A nanobody against a bacterial S33 serine aminopeptidase domain

A protein surface that mixes charged and greasy side chains poses a problem for any partner. Covering hydrocarbon is usually rewarded, but covering a charge strips away water that must somehow be replaced. The site in this study, on a bacterial serine aminopeptidase S33 domain-containing protein, was such a surface: a C-terminal helix bearing acids and leucines, with a strand alongside. The binder was a nanobody of 125 residues.

Target sequence: MSTQGNPFLHNPHLDGDAFFWPAGRTGILLSHGFTATTAEIRPLAEKLHEKGYTVAAPLLPGHGTSPEDLNRVRWQDWARCGQDTLDRLFETCERVLVGGESMGGLLALTLASQNPKVAGLLLYAPAIVLNMGPADLAKLYLGAPFVTQVPRASLDNGQSWQGYPGLPLKGAIELLAFGKATRAQLSKIHQPLLLFQGRFDTTVAPKAGDIILDGVASTVKTRYWMEKSHHTLTLDVELDEIADRTIEFIEQLLLH

Starting nanobody: EVQLQASGGGFVQPGGSLRLSCAASGYDVSRVAMGWFRQAPGKEREFVSAIRALSKGTTYYADSVKGRFTISRDNSKNTVYLQMNSLRAEDTATYYCAPVWPRNDDSVTPMYDYWGQGTQVTVSS

The two are predicted to dock like this:
């Protein structure tokens, strides 16, 4: 089913479908965030593909269809989709990095923890710890049996973000479960790691980056604070700098 | 195989100028952070200058060389340069170029323990 024209999606005119763009023998798996589609990482993917990297971006289960579908999936479905995409990349690429924004960052961490052959991680506002207090958690857990989704402010006040306009509650509980599962596996990650965090991010807790950097066994780790950016880094005002630092990191890694 | 060839050293009087070159083969210098380091006999190797990759090309300098040295890159020749002006006796050293890991605090770390041959700069009154 195509994401274009889907009435469940904010900005239904955008192309949020899965894609696989062949190029060189260094491949990049890029995963979108919770409730989003590939549209949010497509601008970054285009910049990377333009530089000669093969780029694959899955449309994760329950996304790009309906909020009800997102409420039916488990995080293991997301992990399996990511693994399948990774396997496909390794058919033609000798080196593969895994990356993603928000929930997609959790998927990148999970894939790296389970696949020693992964060459490195590219994390954009990874959602290891959300900015939720006890009241937010109570509303989530108490509401989920009775309500499919709740309203939320759009992340795209004139930006090109595609995704569900509401927050599917059972899916959000699954996202929290995914974060816990990912956090438990951080010590298995040894690969070089690049991390971006936005200074104005109110979705992911500021300490999320510290938890990742302290928990991984990687000896090469680099973090950039994006001083003008919010949560959806790949659609924000510093995308060119993010792309440049990403390309620089990949090229340093390939040289090493 | 990655190779870096530093050249352009020589003998110069105080106040003089030299331009060092670092020609790379096996990779694209425009896509990696590159740095210059120097080592005088009996002293520790020290950072001189670095340039970040790609369009921004942010540059960094050790305090001792700010205002006198300029790092640049010519992508068509796959070469990084160090223009050294107003040279002083304390600039006497063997100069090396290397790819570097940029750090958050505007500092850099060499990627390799191996440095190659380098190029000698001698500033003598």
């Amino acid at each position: 089913m195509s994401t274009q024209g889907n009435p469940f999606l904010h900005n239904p005119h955008l192309d949020g479908d899965a894609f696989f763009w062949p190029a060189g023998r260094t491949g990049i798996l890029l995963s979108h965030g919770f409730t989003a589609t590939t549209a949010e990482i497509r601008p970054l993917a285009e910049k990377l593909h333009e530089k000669g990297y093969t780029v694959a971006a899955p449309l994760l289960p329950g996304h790009g269809t309906s909020p009800e579908d997102l409420n039916r999936v488990r995080w293991q479905d997301w992990a399996r989709c990511g693994q399948d995409t990774l396997d496909r990349l390794f058919e033609t690429c000798e080196r593969v990095l895994v990356g993603g924004e928000s929930m997609g960052g959790l998927l990148a961490l999970t894939l790296a923890s389970q696949n020693p052959k992964v060459a490195g991680l590219l994390l954009y506002a990874p959602a290891i710890v959300l900015n939720m207090g006890p009241a937010d958690l109570a509303k989530l857990y108490l509401g989920a049996p009775f309500v499919t989704q709740v309203p939320r402010a759009s992340l795209d006040n004139g930006q090109s973000w595609q995704g569900y306009p509401g927050l599917p509650l059972k899916g959000a509980i699954e996202l929290l479960a995914f974060g816990k599962a990912t956090r438990a596996q951080l010590s298995k990650i040894h690969q070089p790691l690049l991390l971006f965090q936005g200074r104005f991010d109110t979705t992911v807790a500021p300490k999320a980056g510290d938890i990742i950097l302290d928990g991984v066994a990687s000896t090469v780790k680099t973090r950039y604070w994006m001083e003008k950016s919010h949560h959806t880094l790949t659609l924000d005002v510093e995308l060119d700098e993010i792309a440049d630092r990403t390309i620089e990191f990949i090229e340093q890694l390939l040289l090493h | 195989e990655v190779q870096l060839q530093a050249s352009g050293g020589g003998f110069v009087q105080p106040g003089g100028s030299l331009r060092l070159s670092c020609a790379a083969s096996g990779y694209d210098v425009s896509r990696v952070a590159m740095g210059w380091f120097r080592q005088a006999p009996g002293k520790e190797r020290e950072f001189v200058s670095a340039i970040r990759a790609l369009s921004k090309g942010t540059t960094y300098y050790a305090d001792s060389v700010k205002g006198r040295f300029t790092i640049s890159r010519d992508n068509s020749k796959n070469t990084v340069y160090l223009q050294m002006n107003s040279l002083r006796a304390e600039d006497t050293a063997t100069y090396y170029c290397a790819p570097v890991w940029p750090r958050n605090d505007d500092s850099v770390t060499p990627m390799y323990d191996y440095w190659g041959q380098g190029t000698q700069v001698t500033v003598s009154s």

All structures and binding effects described here came from computation, with no measurement behind them. Residues are numbered sequentially along each chain, without an antibody numbering scheme. Each candidate carried one swap in the nanobody and was compared with the working design, the best found up to that point.

The first candidate changed Met111 to Leu in CDR3, where the methionine lay against the target's Gln252, Leu255 and His256. The swap was computed to be favorable, and Leu111 entered the working design. Leucine touched the same residues, so the contacts alone did not explain the gain. Being less flexible than methionine, it may have given up less freedom on settling against the helix end.

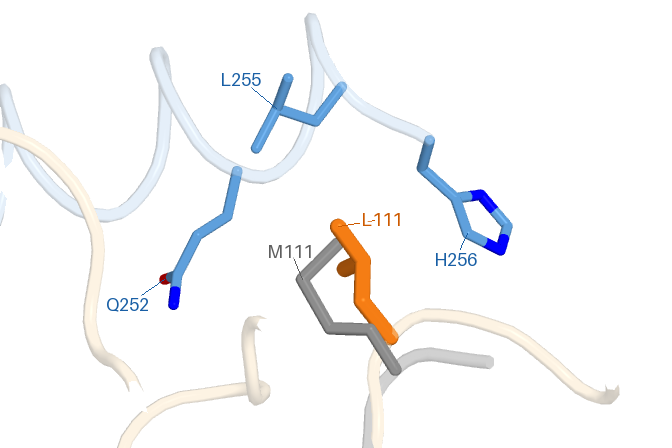
Met111 to Leu, with the old side chain in gray, the new one in orange, and target residues Gln252, Leu255 and His256 in blue. Throughout, dashed lines are the polar contacts of just the one model drawn; the discussion ignores those that don't recur across predictions.

In CDR1, Val32 rested on the target's Glu251, Gln252 and Leu255, and the next candidate changed Val32 to Asn. This was computed to be strongly unfavorable, and valine stayed. Asparagine lost touch with Glu251 and formed no hydrogen bond to the target. A polar amide was probably a poor substitute for a compact hydrocarbon here, and new contacts from the binder's Lys56 and Pro102 did not compensate.

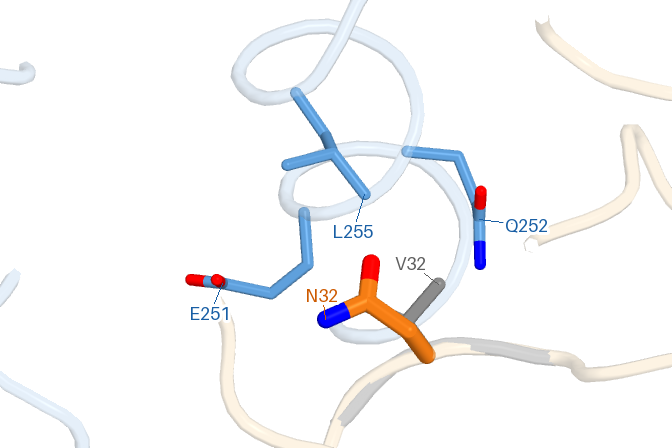
Val32 to Asn, shown with target residues Glu251, Gln252 and Leu255.

Next door came Arg31 to Leu. The arginine packed against the target's Lys51 and Glu251, making a hydrogen bond to the backbone of the former, despite their like charges, and a salt bridge to the latter. The computed effect was unfavorable, so the swap was dropped. Leucine kept only the packing on Glu251. Losing the hold on Lys51, or placing a purely greasy group among charges, could have accounted for the cost.

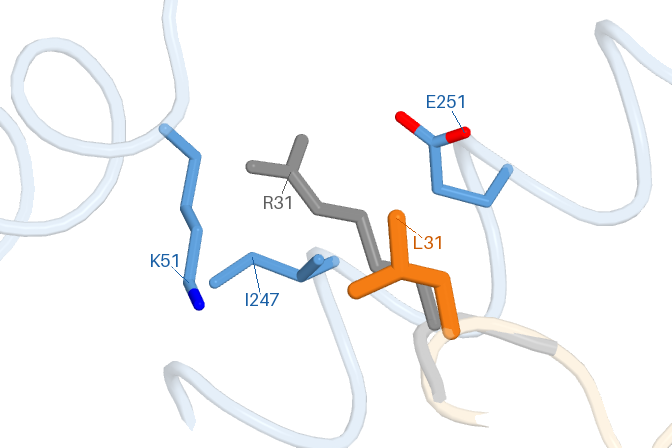
Arg31 to Leu, shown with target residues Lys51, Ile247 and Glu251.

The swap of Pro102 to Trp altered a CDR3 residue that only grazed the target's Tyr224, Glu248 and Gln252. It was computed to be favorable and was carried forward. Yet tryptophan merely brushed Thr222, Tyr224 and Gln252, and the binder's Val32 slipped off Gln252, so the contacts offered no clear explanation. Removing proline's constraint on the loop may have mattered as much as adding the large ring.

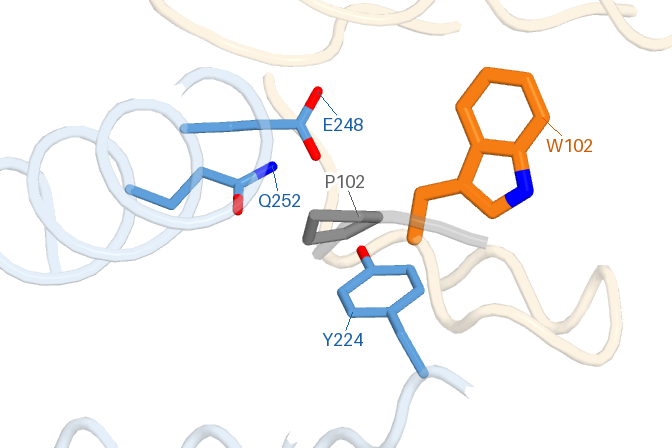
Pro102 to Trp, shown with target residues Tyr224, Glu248 and Gln252.

Tyr27 of CDR1 leaned on the target's Leu255, and changing Tyr27 to Phe removed only its hydroxyl. The computed effect was essentially neutral, and the working design kept tyrosine. Phenylalanine met Leu255 too, suggesting that the ring supplied the contact and the hydroxyl added little.

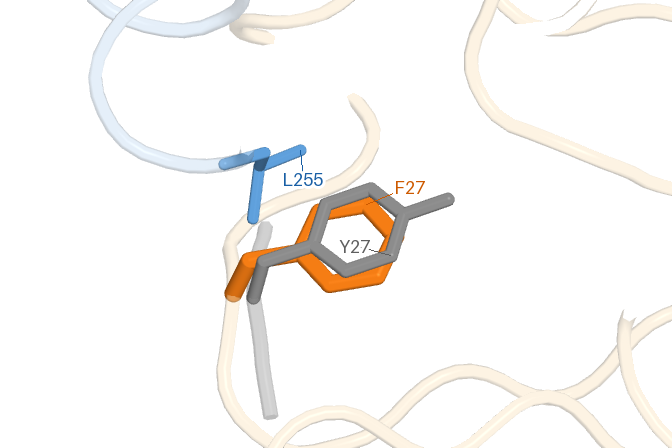
Tyr27 to Phe, shown with target residue Leu255.

Another CDR1 candidate changed Ala33 to Thr, at a spot where alanine touched the target's Glu248. The result was computed to be highly unfavorable, and the swap was discarded. Threonine formed a hydrogen bond to Glu248, but the backbone of the binder's Ala53 lost its own bond to that residue. The hydroxyl may have competed for the carboxylate, disturbing an existing arrangement instead of adding to it.

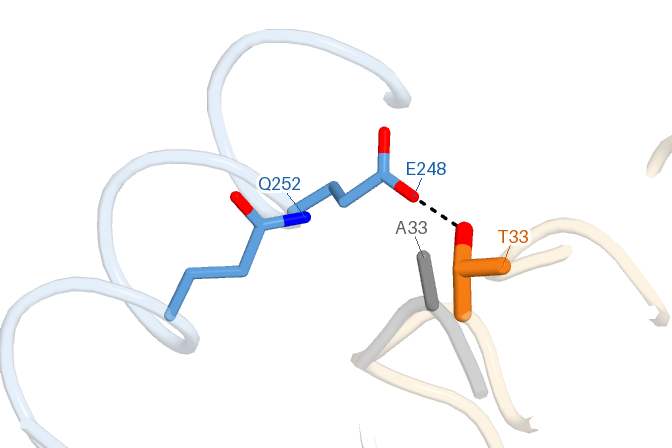
Ala33 to Thr, shown with target residues Glu248 and Gln252.

The same alanine, still resting on Glu248, was then changed by the swap Ala33 to Leu. This was computed to be strongly favorable, and Leu33 joined the working design. Leucine packed on Glu248, and its backbone made a hydrogen bond to the target's Gln252. Elsewhere in the binder, Val2 met Leu255, Val32 returned to Gln252 and Trp102 settled on Thr222, although Arg31 let go of Lys51 and Val32 left Leu255. Glutamate has a hydrocarbon stem beneath its charge, and leucine plausibly covered that stem without competing for the carboxylate.

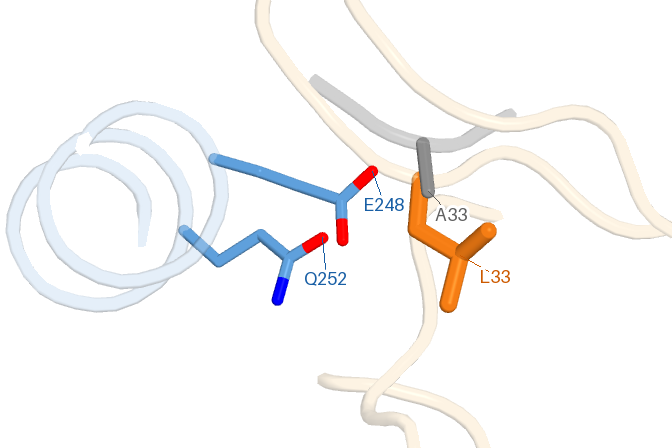
Ala33 to Leu, shown with target residues Glu248 and Gln252.

In CDR2, the next swap was Arg52 to Ser. The arginine formed a salt bridge with the target's Glu248, hydrogen-bonded to Tyr224, and packed against both Tyr224 and the like-charged Arg245. Computation rated the change very unfavorable, and arginine remained. Serine scarcely reached Glu248, while the binder's Ala53 lost its backbone bond to Arg245 and Leu54 moved from Ile247 to Arg245. The long cation had apparently both paired with the acid and braced its own loop.

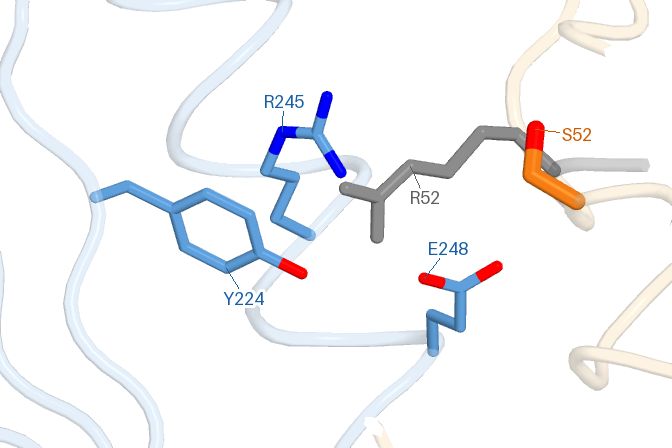
Arg52 to Ser, shown with target residues Tyr224, Arg245 and Glu248.

Val32, now in contact with the target's Glu251 and Gln252, was revisited with Val32 to Tyr. The swap was computed to be unfavorable by a wide margin and was not kept. Tyrosine retained both contacts and also reached Leu255, so lost packing was not the explanation. Together with the asparagine result, this suggested a position suited to a small nonpolar side chain, where a large ring might strain the loop.

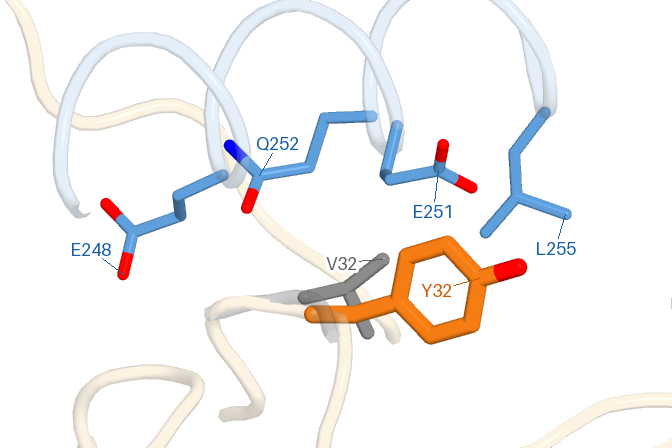
Val32 to Tyr, shown with target residues Glu248, Glu251, Gln252 and Leu255.

Back in CDR3 came Leu111 to Pro. The leucine packed on the target's Gln252, Leu255 and His256, and its backbone hydrogen-bonded to His256. The computed outcome was severely unfavorable, leaving leucine in place. Proline kept only the packing on His256. The binder's Tyr112 lost its bond to the Leu255 backbone, Leu33 lost its bond to Gln252, and Arg103 left Val220, though Arg31 and Ser55 gained hydrogen bonds. Such scattered changes suggested that the rigid ring had reshaped the loop and shifted the fit.

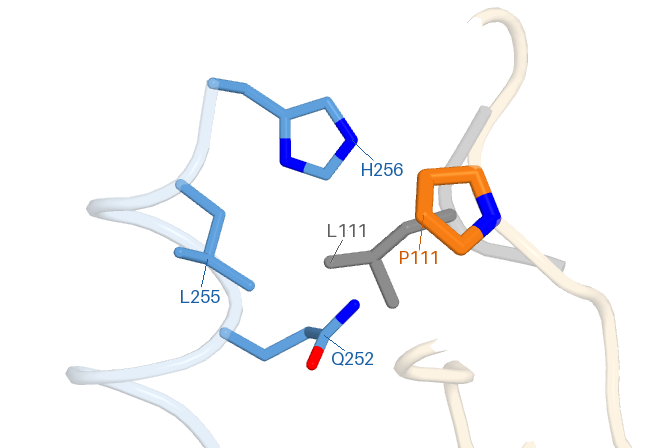
Leu111 to Pro, shown with target residues Gln252, Leu255 and His256.

The following candidate changed Leu111 to Ile, starting from the same contacts with Gln252, Leu255 and His256. It was computed to make little difference, and leucine was retained. Isoleucine packed on Gln252 and His256 but lacked the backbone bond and the contact with Leu255, which the binder's Val32 now touched. Either branched hydrocarbon seemed to serve, and the missing bond alone was therefore unlikely to explain the proline result.

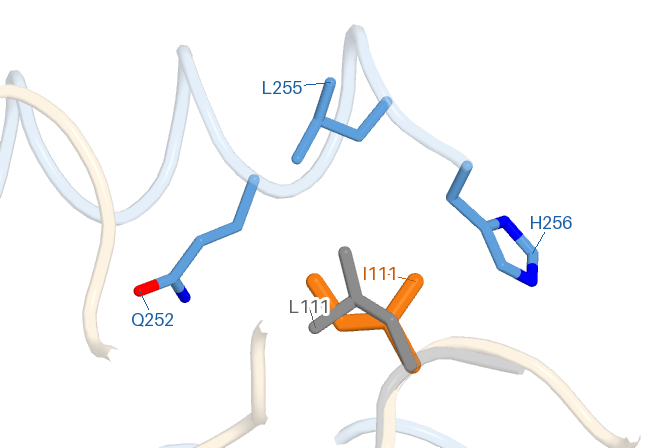
Leu111 to Ile, shown with target residues Gln252, Leu255 and His256.

With Leu33 to Ser, the swap fell on a residue that covered the target's Glu248 and bonded through its backbone to Gln252. It was computed to be markedly unfavorable and was set aside. Serine, like threonine, hydrogen-bonded to Glu248. The bond to Gln252 vanished, the binder's Ala53 lost its bond to Arg245, and Trp102 lifted off Thr222 and Tyr224, despite new strand contacts from Arg103 and Asp105. Both hydroxyl variants pointed to a preference for nonpolar cover here.

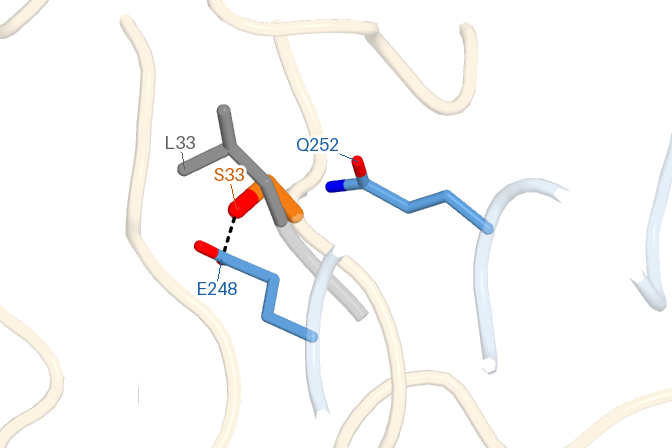
Leu33 to Ser, shown with target residues Glu248 and Gln252.

Arg31 to Thr replaced an arginine that still packed on and formed a salt bridge with the target's Glu251, but now merely lay near Lys51. The computed change was negligible, and arginine stayed. Threonine kept the packing without the salt bridge, which suggested that this ion pair was worth little on balance. The earlier leucine may have fared worse because it was greasier, or because a bond to Lys51 was then still there to lose.

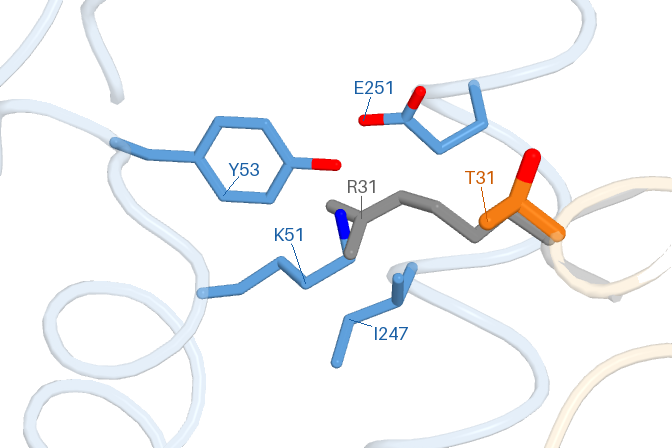
Arg31 to Thr, shown with target residues Lys51, Tyr53, Ile247 and Glu251.

Arg103 of CDR3 packed on the target's Val220 and hydrogen-bonded to the backbone of Thr219. Changing Arg103 to Tyr was computed to be unfavorable, and the working design stood. Tyrosine kept the Val220 contact but not the bond, and the neighboring Trp102 lost its packing on Thr222 and Tyr224, although the binder's Ser55 gained a bond to Asp244. Arginine's flexible reach probably helped hold this stretch against the strand.

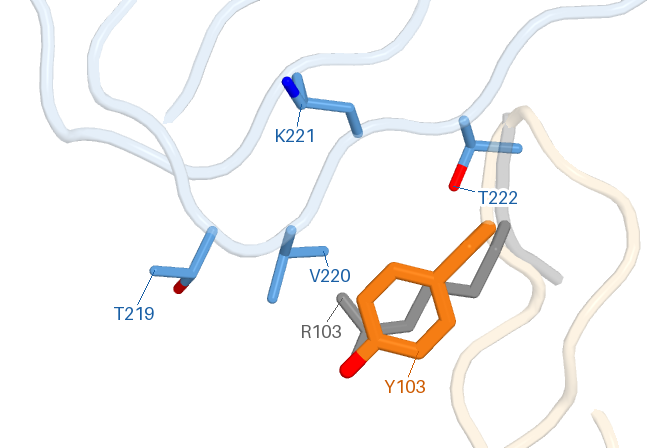
Arg103 to Tyr, shown with target residues Thr219, Val220, Lys221 and Thr222.

The best design overall thus combined Met111 to Leu, Pro102 to Trp and Ala33 to Leu. It was computed to be far more favorable than the starting nanobody, and its interface was predicted with confidence.

Final nanobody: EVQLQASGGGFVQPGGSLRLSCAASGYDVSRVLMGWFRQAPGKEREFVSAIRALSKGTTYYADSVKGRFTISRDNSKNTVYLQMNSLRAEDTATYYCAPVWWRNDDSVTPLYDYWGQGTQVTVSS

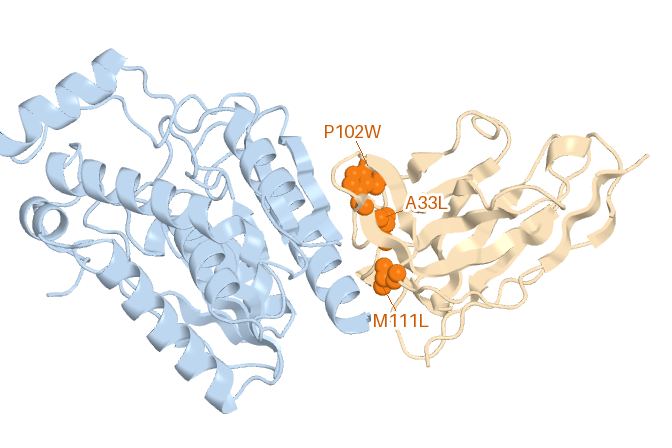
The final complex, with the target in pale blue, the nanobody in pale orange, and the side chains that differ from the start as orange spheres.

The predictions favored a binder that gave the target's Glu248 both a long cation, from position 52, and nonpolar cover, from leucine at 33. Along the helix end, from Glu251 to His256, they favored compact valine at binder position 32 and leucine or isoleucine at 111. Against the strand and adjoining loop, they preferred tryptophan at 102 and arginine at 103, while the untested Trp101 packed between strand and helix. Position 27 tolerated either aromatic ring tried, and 31 accepted arginine or threonine. The computed outcomes argued against a hydroxyl at 33, an amide or bulky ring at 32, a short side chain at 52 and proline at 111, and more mildly against leucine at 31 and tyrosine at 103.